Designing a minibinder for a bacterial DUF1697 domain-containing protein

A glutamate projects from a helix of this bacterial DUF1697 domain-containing protein, placing a negative charge beside a largely hydrophobic strand. A 70-residue minibinder is modelled across both features.

The target: MSGKRDVFVALYRGINVGGNNPVKMEALRAMHAALGHEDVKSYVQSGNIVFGASGTDKSLEGAIAAAFEKEFGFPAKVMVRGAGDWKKIVAGNPYAEQAAADPKKVHVEVCHGAPDGKRIAALLEKTGGPEAFTIVGEMLYMHAPEGIGRSKFAAGLERACGVPATGRNWRTVEALQGIMEEMKSA

The starting binder: MTAEHDVKGKSTAKVELKKKSKNTAILTVLLTYKATGKPYLIAGRVYGSAKIFKEILFGGKWQDHLPKRE

Here is the predicted structure of the unmutated complex.
């Protein structure tokens, strides 16, 4: 029998936003533990949960979404990625130099499916700013030289992907990698 | 305006410039590696003149505007 578990991150979208859909991180961690996930840790209030488990990204997403809706009364928008895939996401950042200078100016969208490059390019054209993006597979990387908070492009980006997508800034991406790597070593 | 390039036999690039003004355009590059078929779609705003935009599109200078990769 395999007792070996892998390390995953669950990325939630749309919880604790402007007083809407309040979810206490303690309750969310307890939900993951009740599903049999090990060493459950959260990072900030936007819903980043690192945990140990056996299974695939898709099977874990399904179980998490079902448990979340049962416990909190509204549907979860959650994406799961394994530590190996997360490491590839970090290594594949085409804006690594810009991220080293200021990680809050580099953003990713983690997607269910390939983001719609034509829609995203049309958004960039419409919003008129100095942002740049790169799409590879189900990942979108974006650099906002004026900052994400002031960026009309960033504000519309998640919807423009045309597939379910969850955005995080690079500081969060790196923090999650660190937590996942510590958990693998424990 | 569009152009296609073969990059050292390793990849192809479909390059598009959509002018926004005399001096600005949106550059879009679809870079596809021949070995894997793996596409990268890169886009951003570029600055120049009509002459510079032609050099970007047809002269290969679009490569100077790609993000750096490790």
């Amino acid at each position: 029998m395999s007792g070996k578990r892998d390390v995953f991150v669950a990325l939630y979208r749309g919880i604790n936003v402007g007083g809407n859909n309040p979810v206490k991180m303690e309750a969310l961690r307890a939900m993951h533990a009740a599903l049999g996930h090990e060493d459950v840790k959260s990072y900030v209030q936007s819903g980043n949960i690192v945990f140990g488990a056996s299974g695939t990204d898709k099977s874990l997403e399904g179980a998490i979404a079902a448990a979340f809706e049962k416990e909190f009364g509204f549907p979860a928008k959650v994406m799961v990625r394994g530590a190996g895939d997360w490491k590839k996401i970090v290594a594949g950042n085409p804006y690594a130099e810009q991220a080293a200078a200021d990680p809050k100016k580099v953003h990713v969208e983690v997607c269910h499916g390939a983001p719609d490059g034509k829609r995203i390019a049309a958004l960039l054209e419409k919003t008129g700013g100095p942002e740049a993006f790169t799409i590879v597979g189900e990942m979108l990387y974006m650099h906002a030289p004026e900052g994400i908070g002031r960026s009309k492009f960033a504000a519309g980006l998640e919807r423009a992907c045309g597939v379910p997508a969850t955005g995080r800034n690079w500081r969060t991406v790196e923090a999650l990698q660190g937590i996942m790597e510590e958990m693998k070593s424990a | 305006m569009t152009a296609e390039h073969d990059v050292k036999g390793k990849s192809t690039a479909k390059v598009e410039l959509k002018k926004k003004s005399k001096n600005t355009a949106i550059l879009t590059v679809l870079l596809t590696y021949k070995a894997t078929g793996k596409p990268y779609l890169i886009a951003g705003r570029v600055y120049g003149s009509a002459k510079i935009f032609k050099e970007i599109l047809f002269g290969g200078k679009w490569q100077d505007h790609l993000p750096k990769r490790e």

All structures here are computed, so every effect on binding is a prediction rather than a measurement.

At the start, the binder's fourth strand pairs with the target's strand through backbone hydrogen bonds to F133 and I135. Binder residues K18, K20 and I26 gather around the target's glutamate, E125, while the binder's P67 rests on target residues P94 and Y95. Each variant is made from, and compared with, the best design so far, called the template.

1. What does K20L do on the binder's second strand? The variant ranks higher and becomes the template. Leucine lies against the target's E125, as lysine did, so the contacts alone do not explain the gain. The lysine formed no salt bridge there, and a nonpolar side chain may simply pack better.

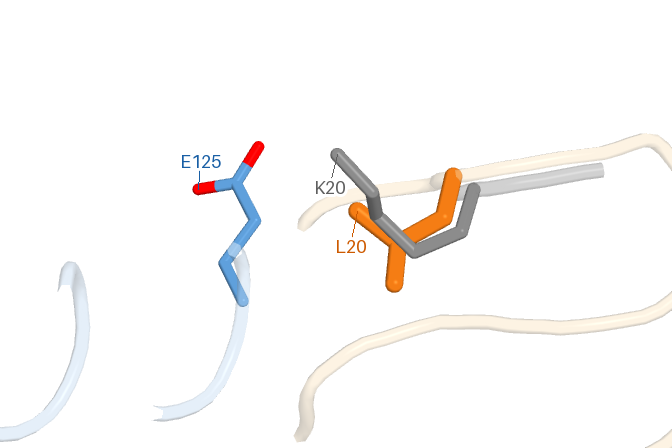
K20L beside target E125, with the old side chain in gray, the new one in orange and the target in blue. Each close-up shows one of several predicted models, with close polar atoms joined by dashes; only those that persist from model to model count as bonds in the text.

2. How does P39K fare on the fourth strand? The modelled interface improves greatly, and the swap is kept. Both residues only graze the target's I135, V136 and G137. Proline lacks a backbone NH and fits strands poorly, so its removal may steady the strand, though lysine's charge could also matter.

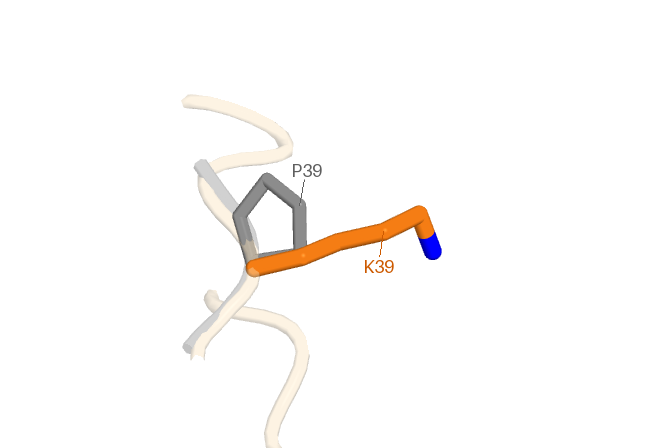
The binder's P39K swap in close-up.

3. Farther along that strand, what follows from R45V? It ranks far lower and is dropped. The arginine donates a hydrogen bond to the backbone of target G128 and lies against G129 and P130, whereas the valine variant has no reliable bound position. Valine is probably too short for that loop, and its side chain cannot donate a hydrogen bond.

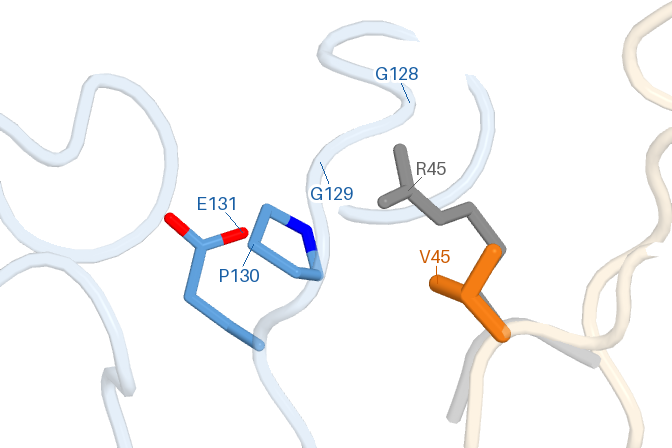
R45V laid onto the template's pose, with target G128, G129, P130 and E131.

4. Suppose the swap is K39L: what happens? It is computed to be strongly unfavorable, so lysine stays. The binder can no longer be placed with confidence, which lysine's faint contacts do not explain. Since leucine suits strands well, merely avoiding proline seems insufficient, and charge or polarity probably counts here.

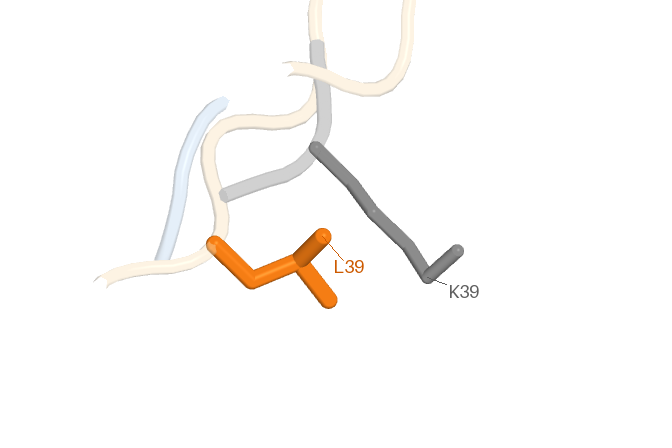
A close view of K39L on the binder.

5. Does reversing the charge of the binder's last residue, E70K, matter? The ranking is essentially unchanged, and the template stands. Neither glutamate nor lysine keeps a steady contact with the target from this loop.

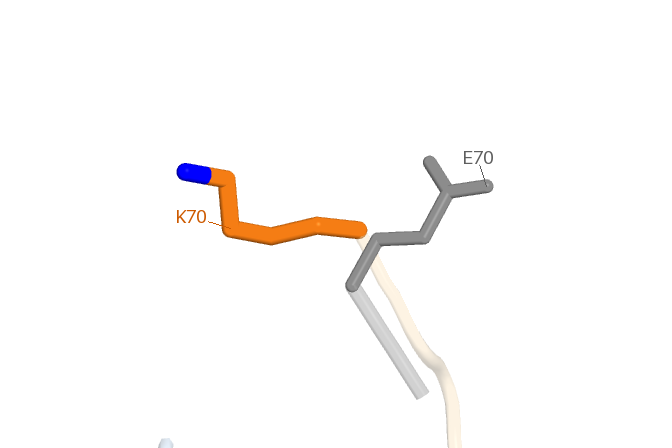
E70K at the end of the binder.

6. What about G44K, I52E and E70K together? This variant ranks level with the template and is not adopted. On the fourth strand, G44 brushes target L124, E131 and A132, while K44 settles against A132. Position 52, in the binder's helix, and position 70 have no lasting target contact before or after. The binder's R45 moves its hydrogen bonding from the backbone of target G128 to those of L124 and G129, and now leans on G128. Binder L20 and L41 lose their packing against G128 and F133, respectively, so gains and losses may cancel.

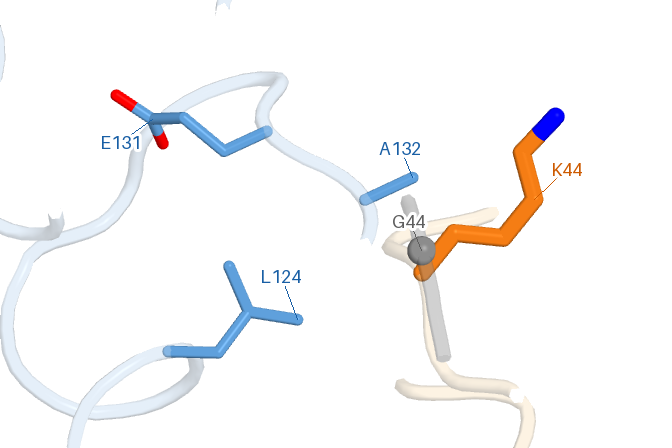
G44K with target L124, E131 and A132.

7. Where do K18H, R45E and K68N leave the design? It underperforms badly in silico and is set aside. No dependable pose remains to hold K18's salt bridge with target E125, R45's bond to target G128 or K68's light touch on target P94. Glutamate cannot donate a hydrogen bond to a backbone carbonyl, which makes R45E a suspect, but the three effects cannot be separated.

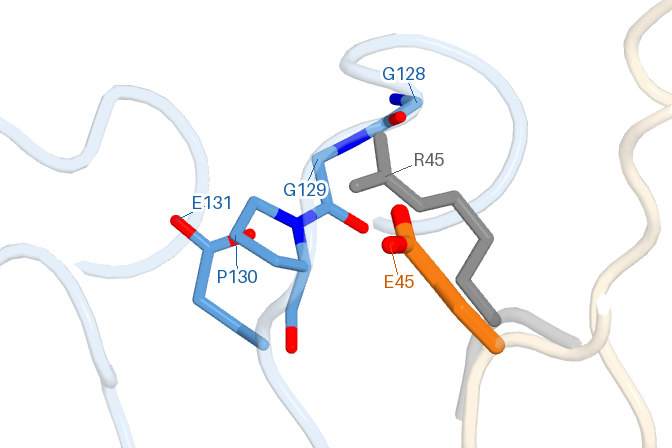
R45E overlaid on the template's pose, near target residues G128 to E131.

8. And K18E alone, on the second strand? The modelled interface deteriorates, and the template keeps K18. That lysine lies against the target's E125 and forms a salt bridge with it. Glutamate instead brings two negative charges close together, presumably turning attraction into repulsion.

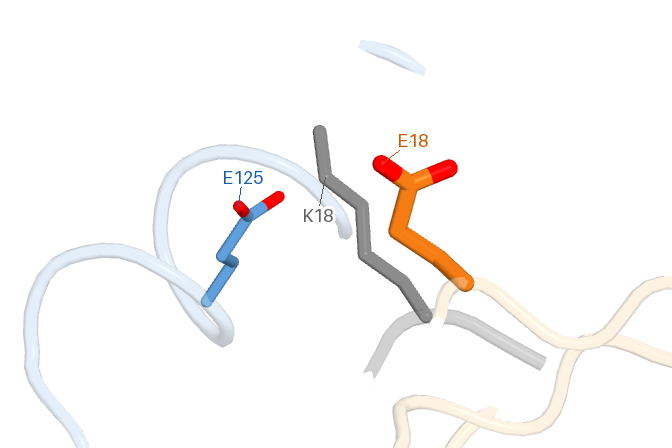
K18E next to target E125.

9. How does the fourth strand take K38Y? The variant ranks much lower and is discarded. Lysine rests against the target's V136, while tyrosine finds no steady contact. A flexible aliphatic stem can probably follow the valine's surface in a way that a rigid ring cannot.

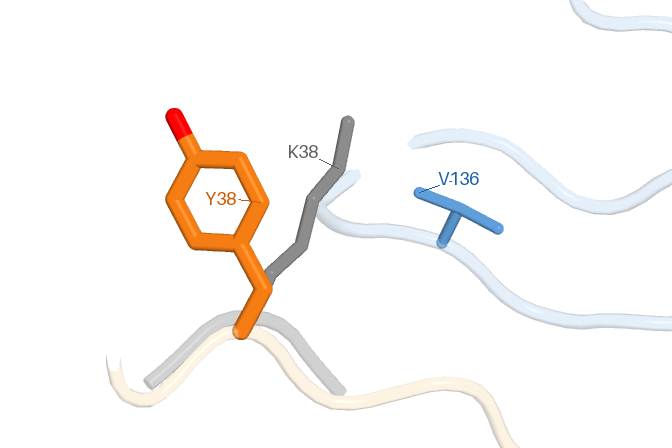
K38Y alongside target V136.

10. What comes of L41G, in the middle of that strand? The swap is computed to be highly unfavorable, and leucine remains. L41 fits against target G117, F133 and I135 and shares a backbone hydrogen bond with I135; with glycine, the binder's placement becomes uncertain. Glycine could in principle make that bond, so the likely costs are lost hydrophobic packing and a floppier strand.

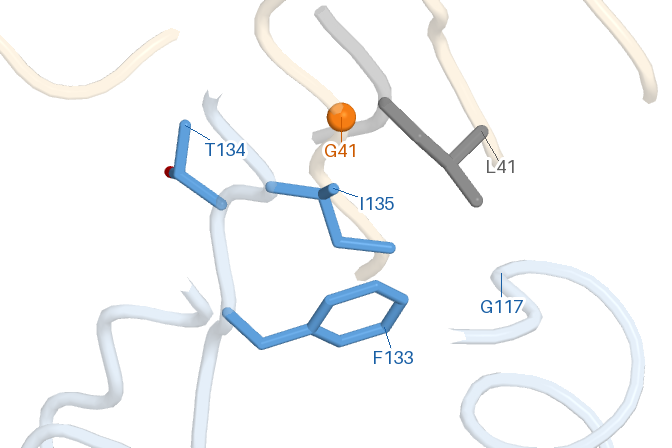
L41G among target G117, F133, T134 and I135.

11. Does K39R shift anything? It performs about the same in silico, so the template is unchanged. Arginine skims target I135, V136 and G137 just as lysine does. With proline and leucine both far behind, the position appears to prefer a long, positively charged side chain, although no contact shows why.

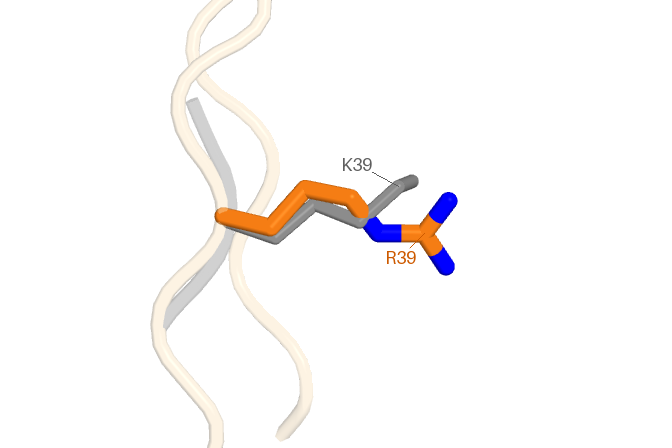
The binder's K39R swap seen up close.

12. What if Y40R, A43L and R45V arrive together on the fourth strand? The modelled interface deteriorates sharply, and none is kept. In the template, Y40 covers target V136, A43 touches target F133 and pairs with its backbone, and R45 holds the target loop at G128. The variant has no convincing bound arrangement. R45V is very damaging by itself, so this says little about the other two swaps.

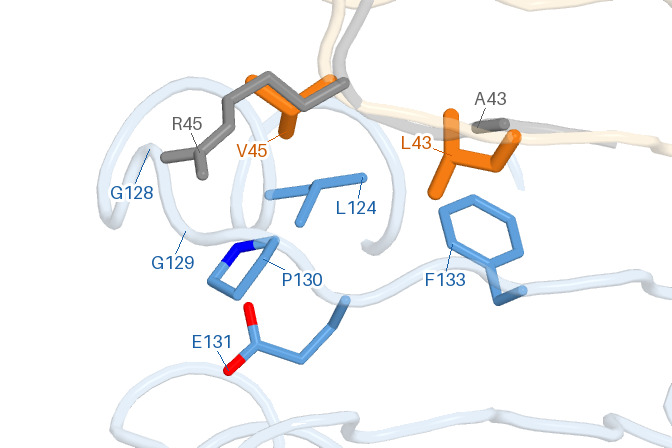
R45V and A43L placed on the template's pose, with target L124, G128 to E131, and F133.

13. How do Y40W, I42Q and A43Y compare with the template? Together they rank far below it and go no further. The original residues meet target V136, T134 and F133, respectively, but the variant settles into no trustworthy pose. Larger rings may crowd the paired strands, and glutamine may pack less well than isoleucine, yet no single swap can be blamed.

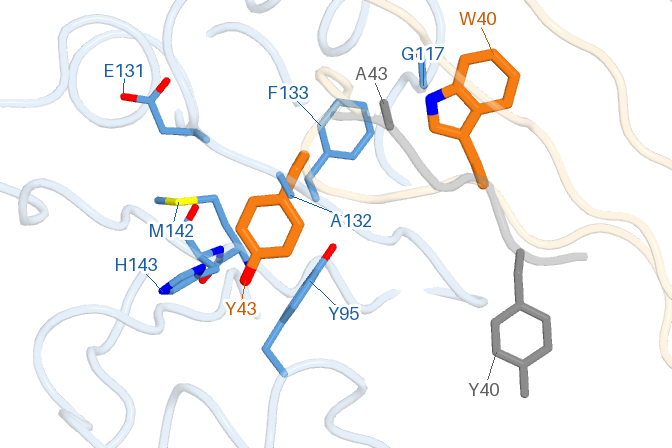
A43Y and Y40W on the template's pose, with target residues including Y95, G117, A132 and F133.

14. What does R45M bring? It underperforms by a wide margin in silico, and arginine is retained. Methionine only brushes target G128, G129 and E131, without arginine's hydrogen bond, and binder L20 and L41 lose their packing on G128 and F133. As a long nonpolar chain fares poorly, like the short valine, arginine's charged, hydrogen-bonding tip is probably what this loop favors.

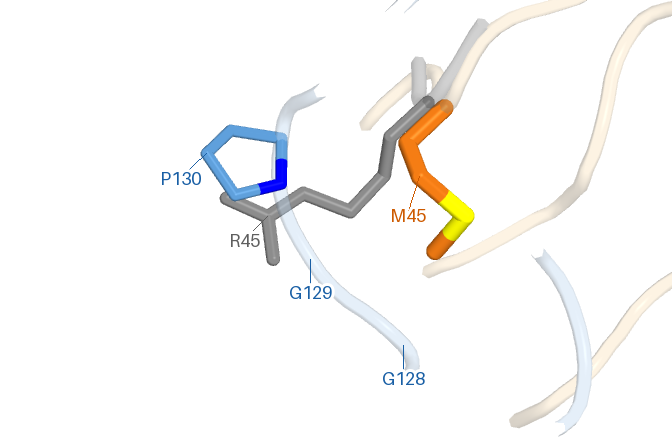
R45M beside target G128, G129 and P130.

15. And A43W on its own? The variant ranks far lower, leaving alanine in place. A43 sits against target F133 where the two backbones hydrogen-bond, and with tryptophan the complex cannot be modelled confidently. The bulky indole likely keeps the strands from coming close enough to pair.

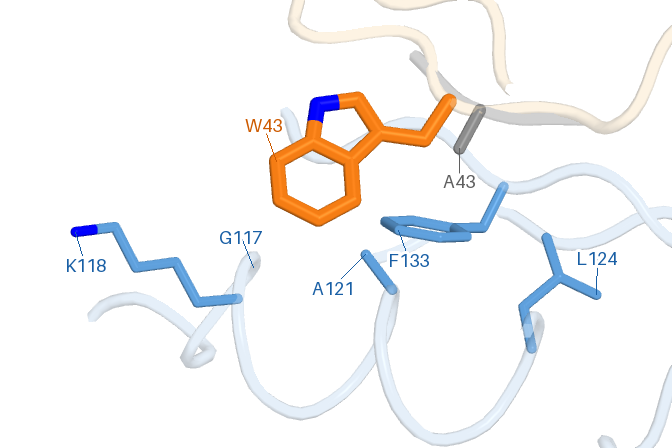
A43W with target G117, K118, A121, L124 and F133.

16. What is the effect of combining G44K, R69L and E70K? The variant outperforms the template in silico and replaces it. K44 rests on target A132, which glycine only grazed. Binder positions 69 and 70 previously had no steady contact; now L69 lightly touches target P94 and T134, and K70 lies against A91, G92 and N93. Binder R45 trades its hydrogen bond to target G128 for packing there and bonds to the backbones of L124 and E125, while binder L20 and L41 lose their packing on G128 and F133. Since G44K and E70K made no difference alongside I52E, leucine may help seat the tail, but R69L is never tested alone and the credit belongs to the combination.

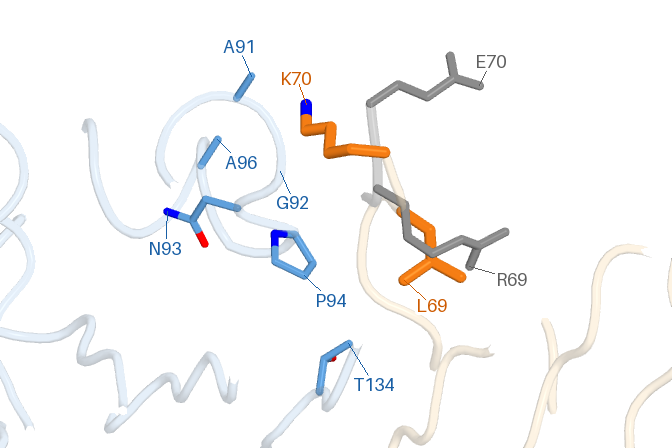
E70K and R69L near target A91, G92, N93, P94, A96 and T134.

17. On this template, how does K39R behave? It is computed to be roughly neutral, and lysine stays. Both side chains make only glancing contact with target I135, V136 and G137, again suggesting that either positive residue serves.

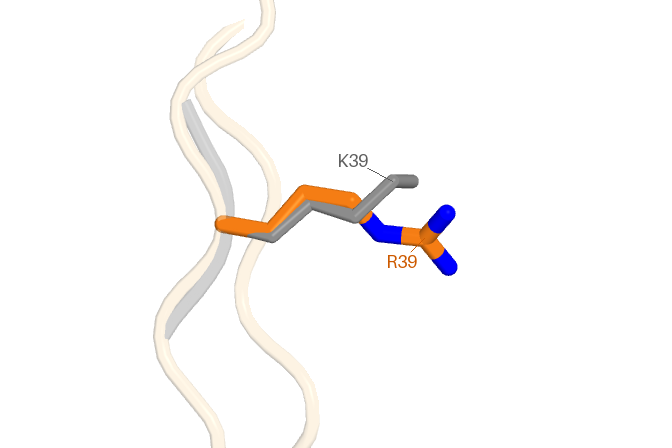
A close-up of K39R on the binder.

The best design is variant 16, which carries K20L, P39K, G44K, R69L and E70K. It ranks far higher than the start, and its interface is predicted with confidence.

Its sequence: MTAEHDVKGKSTAKVELKKLSKNTAILTVLLTYKATGKKYLIAKRVYGSAKIFKEILFGGKWQDHLPKLK

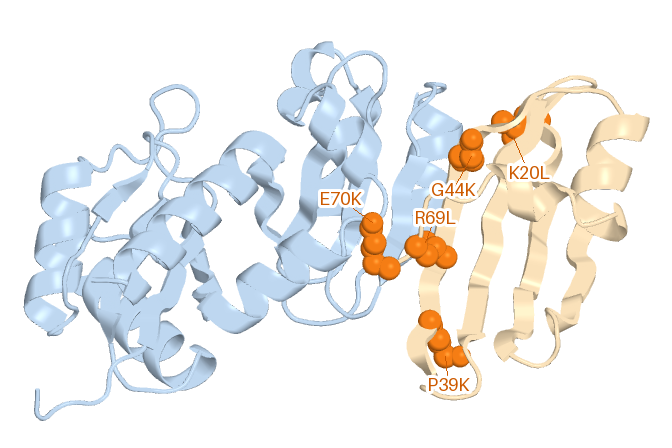
The whole final complex, with the target in pale blue, the binder in pale orange and the side chains that differ from the start as orange spheres.

What, then, does this target want from a binder? The predictions favor a strand that pairs with the target's F133 and I135, with a hydrophobic leucine at binder position 41 and a small alanine at 43. Around these, binder K38 and Y40 cover target V136, and binder I42 meets T134. They favor arginine at 45, to donate hydrogen bonds to the target backbone between L124 and G129. Facing the target's E125, they favor a positive K18 with nonpolar L20 beside it. Binder position 39 does best with lysine or arginine despite scant contact, and K44, L69 and K70 are favored as a set, with the tail reaching the target's A91 to N93.

The predictions weigh against a negative charge at binder position 18, tyrosine at 38, proline or leucine at 39, glycine at 41, a bulky ring at 43, and a nonpolar side chain in place of the arginine at 45.